Designing a Two-Helix Minibinder for a Mixed Aromatic and Charged Surface

The target is alpha-ribazole phosphatase from a member of the Cytophagales. The chosen site poses a mixed chemical problem. Its greasy part is built from aromatic and sulfur-containing side chains, W93, W104, M105, F108 and F166, with Y19 and F85 close by. Around and between them lie charges of both signs: R7, K15, K92 and K98 are positive, while E94, D102 and E106 are negative. A binder must cover the greasy surface and still give each charge a suitable neighbor.

Target sequence: MEILLVRHTTPMVEKGVAYGQTDLDLAATYQEELARIIKELDGYNPKEIFASPLKRCKILAQDLKNTLNIQKDIEFDDRLKELNFGDWEMMKWEDMEKEQLDFWMEDFVSRQSLNGESFQQLSERVLNCFNEIKTKNSVKVLVVAHGGSIRCILNSILGLDLKNTFNLHLDFGGISKIQIEEGRGKVIFINR

The binder is a 64-residue minibinder. Helix 1 and the loop before it face Y19, F85, W93, W104 and F108, while helix 2 runs past W93, E94, K98, D102 and M105.

Starting binder sequence: DPDELDQDDVMAYITKLQALQAEVDRLGRESGDEELAEEIKQALLDNAFPLARATKRAAREARQ

The predicted pose of the binder on its target:
């Protein structure tokens, strides 16, 4: 099985603002970013698409389904959503309560914002979904998701400690490729 | 402003911050000056965003 992981395009959000599961609109550069992604996917011919239901992934997945002429319906899965930042959603990072922010920055893997998720919780739900995707009969699969959720998948294959997951660089619209053989994963490339 | 932080920049720097704090802890244990190690770790937290912006600026300038 081959899996291409596609990070959504640039969201419409001000720099310095935290977001995760807020259902952001796409930046005005969407059509340009889409065209680049389509060109990079040329010749892949996926048979199935899995996607986060958030608008920035949903719109991209739908446009890729149509352009690549994929017949199967997109499988939207809430487990592929980005980290939930809870009460920090749409706040400027520098406006967050210092003691709460310091506490979280010391261990963002095990700690969470109020009403949010830890990175450990994100990893657990994403990998639960990814393990189900790996059981599908399709030879070529496309997954459209987020920077944090895609890093969790790559991290699980590379055997990286979750605290180091942001050492993986992913651009908006970046594409990463995994090969699954006999239940074992191999990362073929990251952020193309 | 090319040095303004997006969310990826913040998360990448927090990852580096955790690694720095672990190294400061190790040095504090090896030197026996754990009180100084705690002060340094708190200074890293207090200056997280200024340091993240400075790190981003340095990386951009190195590519020029």
């Amino acid at each position: 099985m081959e899996i291409l992981l596609v990070r959504h395009t640039t969201p419409m959000v001000e720099k310095g603002v935290a977001y995760g599961q807020t259902d952001l609109d796409l930046a005005a550069t969407y059509q340009e970013e889409l065209a680049r992604i389509i060109k990079e996917l040329d010749g892949y011919n996926p048979k199935e698409i899995f996607a986060s239901p958030l608008k920035r992934c949903k719109i991209l997945a739908q446009d890729l389904k149509n352009t690549l002429n994929i017949q199967k319906d997109i499988e939207f899965d809430d487990r592929l959503k980005e980290l939930n930042f809870g009460d920090w959603e749409m706040m400027k990072w520098e406006d967050m309560e210092k003691e709460q922010l310091d506490f979280w920055m010391e261990d963002f893997v095990s700690r969470q914002s109020l009403n949010g998720e830890s990175f450990q919780q994100l990893s657990e739900r994403v990998l639960n979904c990814f393990n189900e995707i790996k059981t599908k009969n399709s030879v070529k699969v496309l997954v459209v998701a987020h920077g944090g959720s895609i890093r969790c998948i790559l991290n699980s294959i590379l055997g990286l400690d979750l605290k180091n997951t942001f050492n993986l660089h992913l651009d908006f619209g970046g594409i990463s490729k995994i090969q699954i053989e006999e239940g074992r994963g191999k990362v073929i490339f990251i952020n193309r | 402003d090319p040095d303004e932080l997006d969310q990826d920049d913040v998360m990448a720097y927090i990852t580096k911050l955790q690694a720095l704090q672990a190294e400061v802890d190790r040095l504090g244990r090896e030197s026996g000056d754990e009180e100084l190690a705690e002060e340094i770790k708190q200074a890293l937290l207090d200056n997280a965003f200024p340091l993240a912006r400075a790190t981003k600026r340095a990386a951009r300038e190195a590519r020029q």

The structures and the binding outcomes described here were all generated by a structure prediction model, not measured in a laboratory. Each mutant was compared with the reference, meaning the best design so far, and replaced it only if it was predicted to bind better.

1. The first mutant combined L45V and R53K, both on helix 2 of the binder. In the reference, L45 lay against the target's D102, M105 and E106, and R53 formed a salt bridge with the target's E94. The mutant is predicted to impair binding, so the reference stayed. K53 kept the salt bridge, but V45 touched only D102, and contacts from the binder's Q42 and A48 were also lost. The smaller valine probably covered less of the surface around M105.

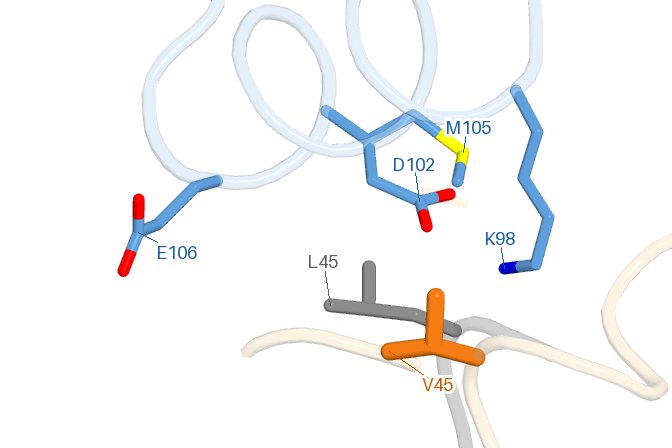
Close-up of L45V near target residues K98, D102, M105 and E106, with the old side chain in gray, the new one in orange and the target in blue. Here and below, any dashes link polar atoms that lie close in one sampled model; the discussion ignores those that don't recur across predictions.

2. The next mutant paired Q7E on helix 1 with R53V on helix 2. Q7's side chain hydrogen-bonded to the backbone of the target's Y19 and rested against Y19, F85 and W93; R53 held its salt bridge with E94. The mutant is expected to be a much weaker binder, and it was not kept. E7 retained the hydrogen bond but lost W93 and came near the target's E82, while V53 had no steady contact. A likely reason is unfavorable charge: a negative group added near E82, and a positive one removed from E94.

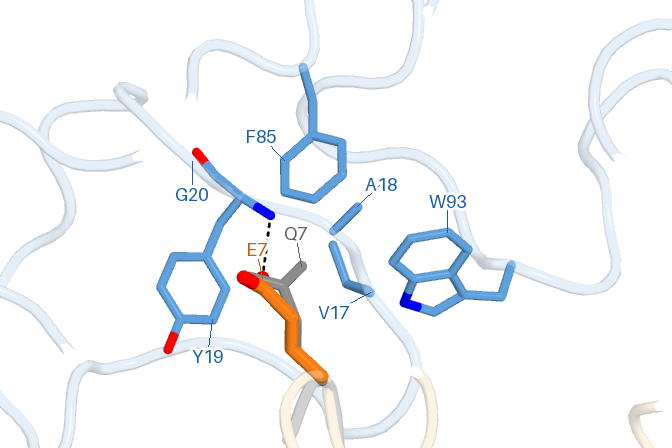
Close-up of Q7E near target residues V17, A18, Y19, G20, F85 and W93.

3. Here the substitutions were L5H, in the binder's first loop, and F49M, on helix 2. L5 made a backbone-to-backbone hydrogen bond with the target's G16, and F49 lay against W93, E94 and L101. Predicted affinity decreases sharply, and the reference was unchanged. H5 kept the backbone bond, but M49 lost E94, and the nearby R53 lost its salt bridge with that same residue. Methionine may be a poorer partner than an aromatic ring for W93, though the effect of L5H cannot be separated.

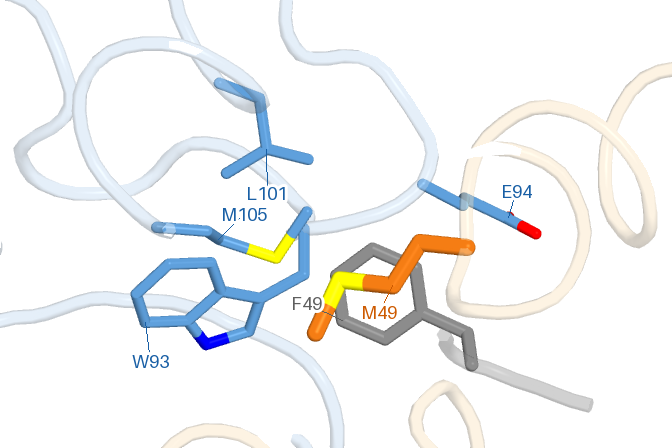
Close-up of F49M near target residues W93, E94, L101 and M105.

4. This mutant carried D46Y and A48M, both on helix 2. D46 formed a salt bridge with the target's K98, although it also sat close to the like-charged D102; A48 made a small contact with M105. The mutant comes out behind in the prediction and was set aside. Y46 made only slight contact with K98, while M48 still met M105. Contacts from Q42 and L45 were lost too. Removing the negative charge that faced K98 is a plausible cause.

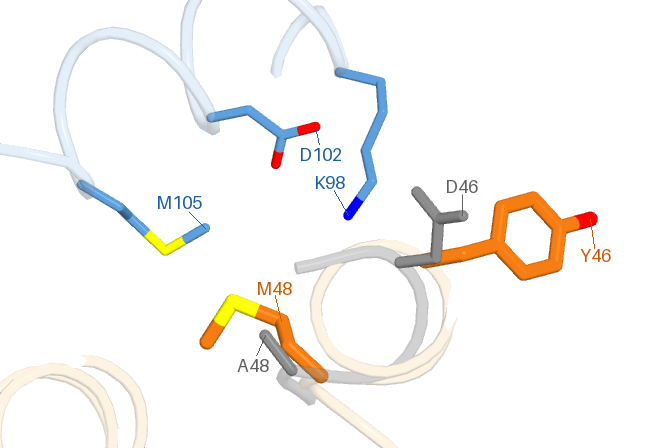
Close-up of D46Y and A48M near target residues K98, D102 and M105.

5. Q18N on helix 1 was joined with K56R on helix 2. Q18's side chain hydrogen-bonded to the backbone of M105 and touched E106 and F108, while K56 sat near the target's K15, a like charge. The predicted effect is strongly negative, and the reference stood. N18 kept the hydrogen bond but lost both other contacts. R56 gained a side-chain hydrogen bond to the backbone of E94, which evidently did not compensate. Asparagine's shorter side chain may simply reach less of the target.

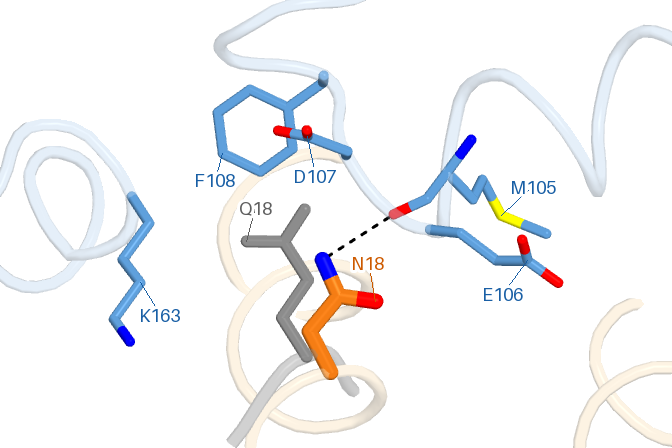
Close-up of Q18N near target residues M105, E106, D107, F108 and K163.

6. The substitutions D6T and Q7F fell at the junction of the first loop and helix 1. D6 only grazed K15 and G16; Q7 had its hydrogen bond to the backbone of Y19 and its contacts with Y19, F85 and W93. The mutant is predicted to impair binding severely, so it was not carried forward. F7 met F85, W93 and F166, but lost Y19 altogether. Phenylalanine cannot replace glutamine's hydrogen bond, which may outweigh the added aromatic contact.

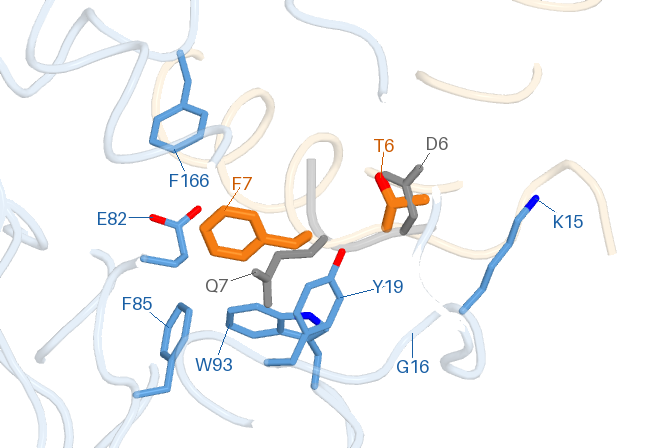
Close-up of Q7F and D6T near target residues K15, G16, Y19, E82, F85, W93 and F166.

7. L5F and F49L were introduced together. As before, L5 bonded to G16 through its backbone, and F49 covered W93, E94 and L101. This mutant is expected to be a far weaker binder, and the reference remained. Yet F5 kept its bond and added contacts with G16 and W93, and L49 still reached all three of its former neighbors. The contacts therefore do not explain the result, although the loss of an aromatic ring beside W93 is one possibility.

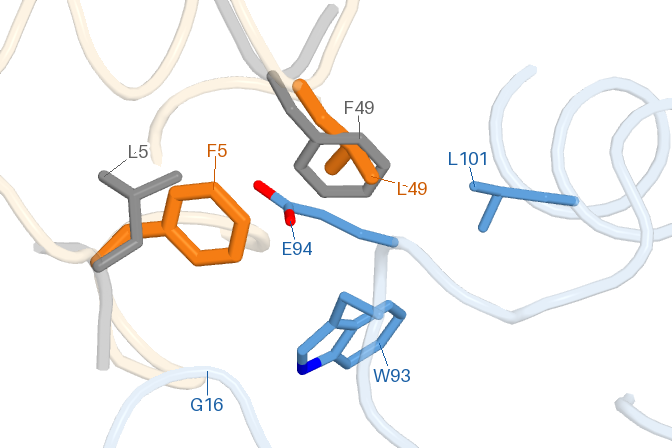
Close-up of F49L and L5F near target residues G16, W93, E94 and L101.

8. E4P altered the first loop, and L45K altered helix 2. E4 rested against the target's K15, and L45 against D102, M105 and E106. In the prediction, the mutant falls behind the reference, which was retained. P4 still touched K15. K45 formed a salt bridge with E106 and stayed beside D102, but no longer met M105. The new charge pairing may not have repaid the loss of greasy contact, though E4P could also have contributed.

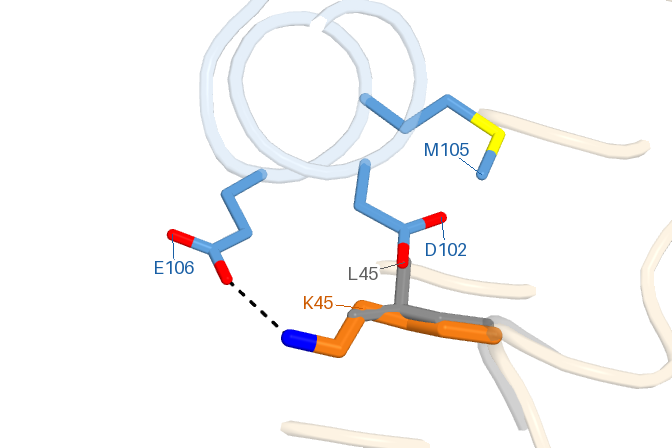
Close-up of L45K near target residues D102, M105 and E106.

9. I14F placed a larger side chain on helix 1, and K56G removed one from helix 2. I14 touched W104, M105 and F108; K56 lay near K15. Predicted affinity decreases, and the mutant was dropped. F14 kept all the old contacts and added W93, G56 made no steady contact, and the hydrogen bond from Q42 to D102 disappeared. Since the direct contacts at position 14 grew, they do not account for the outcome; the bulkier ring may have fitted poorly.

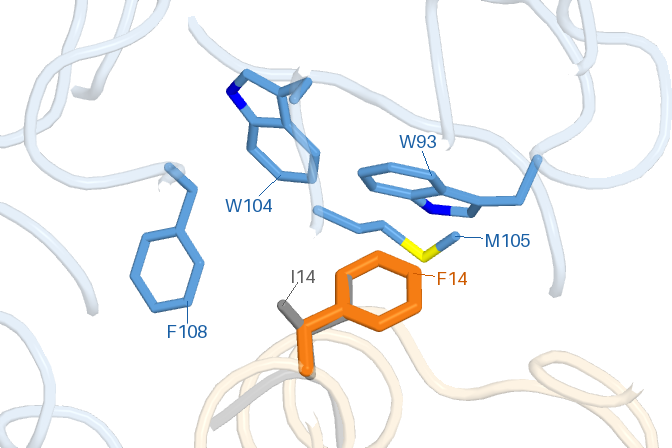
Close-up of I14F near target residues W93, W104, M105 and F108.

10. V10F on helix 1 was combined with L45I on helix 2. V10 lay against W93, while L45 touched D102, M105 and E106. The mutant comes out far behind in the prediction, leaving the reference in place. F10 met both W93 and W104, but I45 lost M105, and elsewhere E4 lost K15, Q42 lost D102 and F49 lost W93. The larger ring at position 10 may have displaced neighboring parts of the binder.

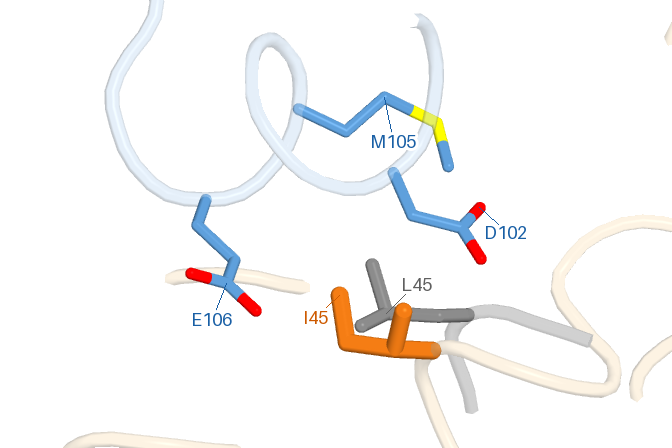
Close-up of L45I near target residues D102, M105 and E106.

11. A12M and A48F enlarged one alanine on each helix. A12 had only a marginal contact with F166, and A48 a small one with M105. The mutant is predicted to improve binding, and it became the new reference. M12 changed little at F166, F48 remained against M105, and the bond from Q42 to D102 was lost. The likeliest reason is that the large aromatic side chain covers M105 better than alanine's methyl group, but A12M was not tested separately.

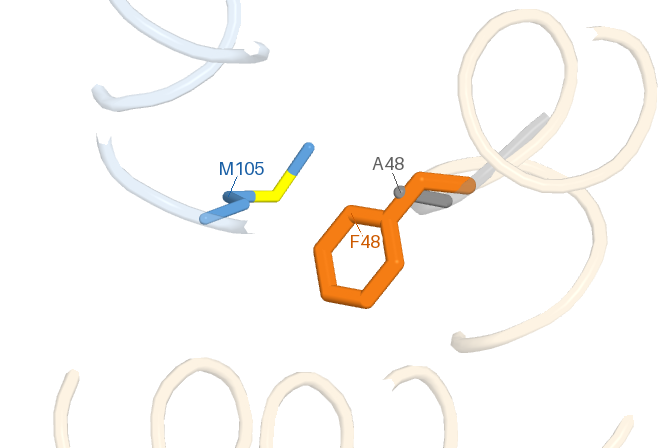
Close-up of A48F near target residue M105.

12. Built on that new reference, this mutant carried Q7I and L45A. Q7 still bonded to the backbone of Y19 and touched Y19, F85 and W93; L45 still covered D102, M105 and E106. It is expected to be a weaker binder, and the reference was kept. I7 retained F85 and W93 but lost Y19, while A45 made only slight contact with K98 and D102. Both changes removed something useful: a polar group at 7 and bulk at 45.

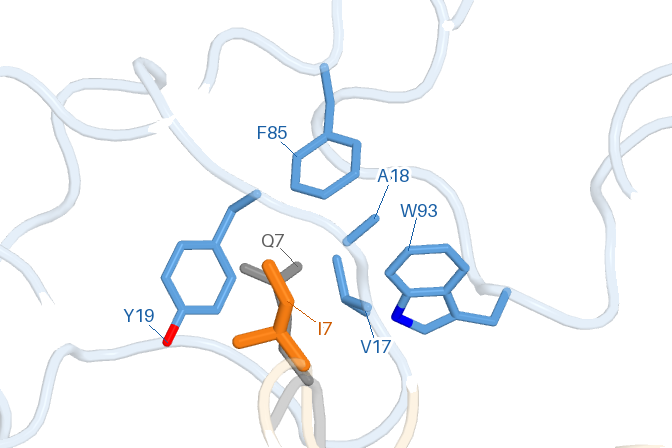
Close-up of Q7I near target residues V17, A18, Y19, F85 and W93.

13. D9E and I14V both lay on helix 1. D9 had no steady contact, and I14 touched W104, M105 and F108. The predicted effect is positive, so this mutant became the reference. E9 still made no steady contact, and V14 kept M105 and F108 but lost W104. In the first loop, the backbones of D1 and E4 gained hydrogen bonds to K15, and E4 also met G16. Perhaps the slimmer valine let the binder settle more closely, though the two substitutions were not separated.

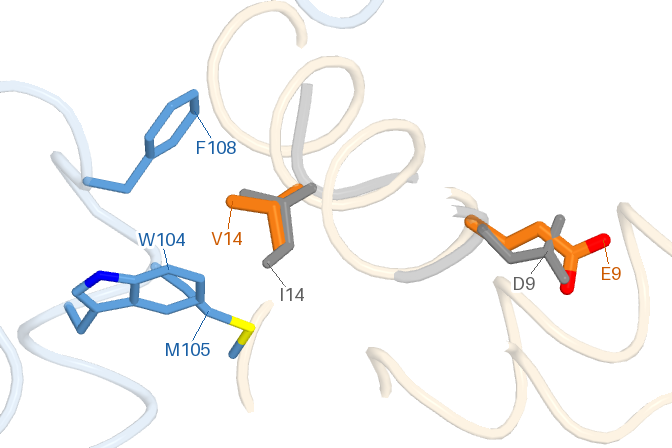
Close-up of I14V and D9E near target residues W104, M105 and F108.

14. R29E and E39K reversed two charges at positions with no steady target contact. Predicted affinity is essentially unchanged, and the reference stayed. Neither new residue reached the target, although the bond from D1's backbone to K15 was lost. The neutral result fits positions lying outside the interface.

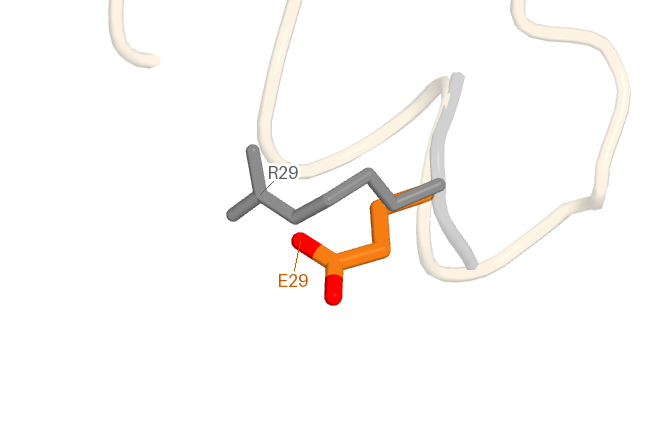
Close-up of R29E, with no target residue near enough to be drawn.

15. D1T and R53Q changed the first residue and helix 2. D1 bonded to K15 through its backbone, and R53 held its salt bridge with E94. The mutant is predicted to bind about as well as the reference, which was not replaced. T1 had only a slight contact with K15, Q53 formed a hydrogen bond to E94, and Q42 regained its bond to D102. An uncharged polar side chain may thus be adequate opposite E94.

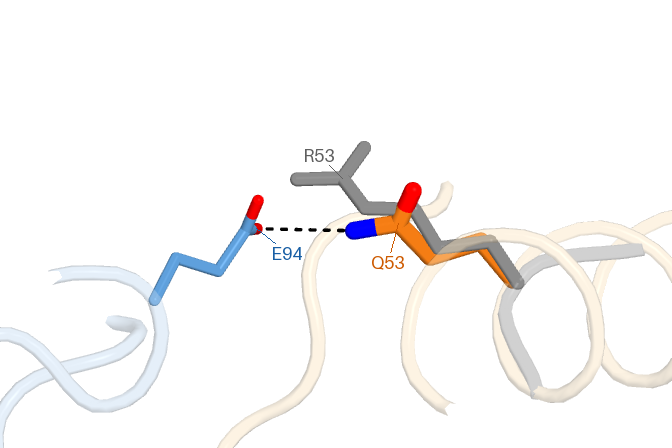
Close-up of R53Q near target residue E94.

16. Q18S and L45Q affected both helices. Q18 bonded to the backbone of M105 and touched E106 and F108, and L45 covered D102, M105 and E106. The mutant comes out behind in the prediction and was discarded. S18 kept only a faint contact with E106. Q45 gained a side-chain hydrogen bond to the backbone of D102 but lost M105 and E106. Serine is probably too short to do glutamine's work, while L45Q may have added to the loss.

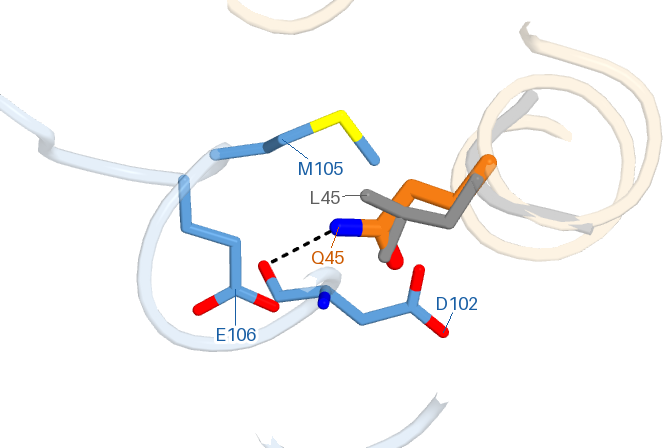
Close-up of L45Q near target residues D102, M105 and E106.

17. M11Q on helix 1 accompanied F48L on helix 2. M11 lay against W104, F108 and F166, and F48 against M105. The mutant is predicted to impair binding greatly, and the reference held. Q11 lost F108, L48 still touched M105, and both D1 and E4 lost contacts in the first loop. A polar side chain is likely a poor match for the aromatic cluster around position 11, but F48L may share the blame.

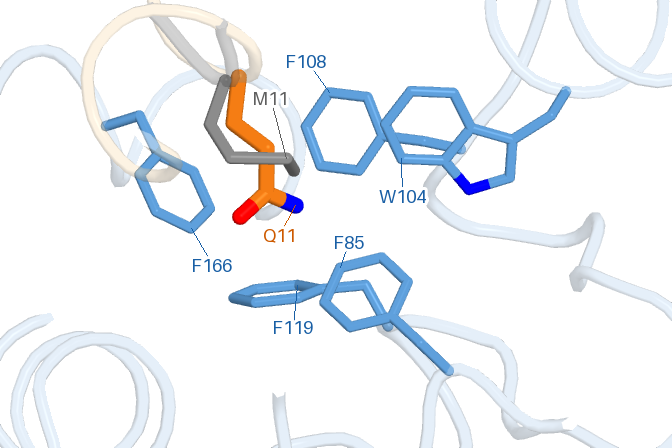
Close-up of M11Q near target residues F85, W104, F108, F119 and F166.

18. Q21R on helix 1 was paired with L51M on helix 2. Q21 only skimmed E106, and L51 had no steady contact. The prediction shows no meaningful change, so the reference was retained. R21 formed a salt bridge with E106, but Q18 lost its own contact with that residue, and M51 remained uninvolved. The new charge pairing may have been offset by the loss at Q18.

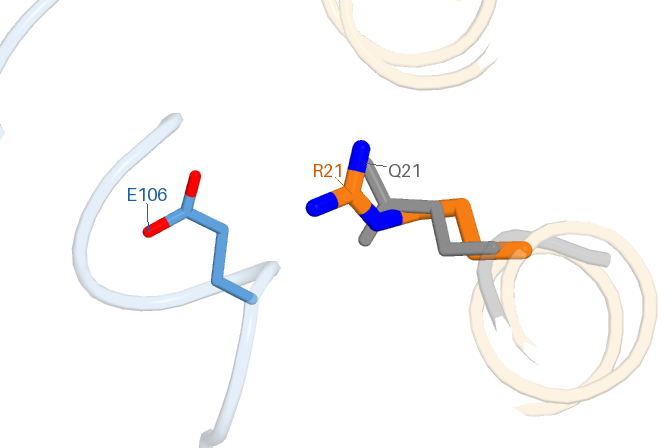
Close-up of Q21R near target residue E106.

The best design overall was therefore the reference established by mutant 13. It carries A12M, A48F, D9E and I14V, and is predicted to bind better than the starting design.

Final binder sequence: DPDELDQDEVMMYVTKLQALQAEVDRLGRESGDEELAEEIKQALLDNFFPLARATKRAAREARQ

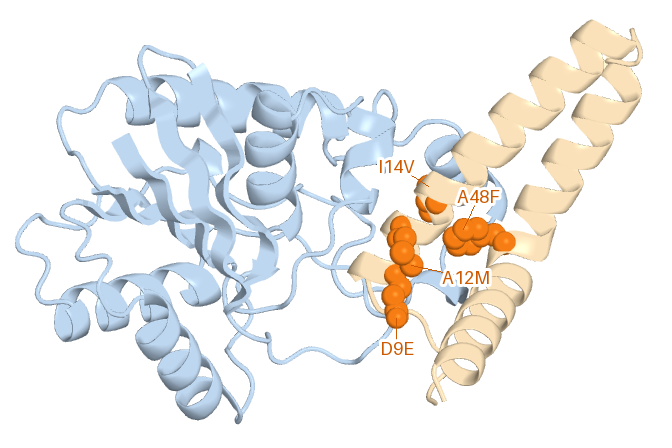
The whole final complex, with the target in pale blue, the binder in pale orange and the side chains that differ from the start as orange spheres.

What does this target want from a binder? The predictions favor a greasy core with polar residues placed precisely around it. Because substitutions were tested in pairs, most of these lessons are tentative.

On helix 2, leucine at 45 is the best supported choice: valine, isoleucine, lysine, alanine and glutamine each appeared in a weaker mutant, and each lost contact with M105. Phenylalanine is favored at 49, beside W93, although both replacements there came with changes at L5. At 48, phenylalanine did well against M105, whereas methionine and leucine appeared only in weaker mutants.

On helix 1, position 14 seems to prefer modest bulk, with valine ahead and phenylalanine behind. M11 appears to suit the aromatic cluster, and a larger ring at 10 is best avoided. Glutamine is favored at 7 and 18, where its side chain combines a hydrogen bond to the target's backbone with broader contact; none of the substitutes tried there gave a better mutant.

For the charges, the predictions favor keeping D46 opposite K98 and a polar group at 53 opposite E94, where arginine and glutamine scored alike but valine appeared in a much weaker mutant. New salt bridges to E106, from position 45 or 21, brought no predicted gain. The main things to avoid are trading greasy contact for charge, shortening the glutamines, and assuming that more contact always means stronger predicted binding.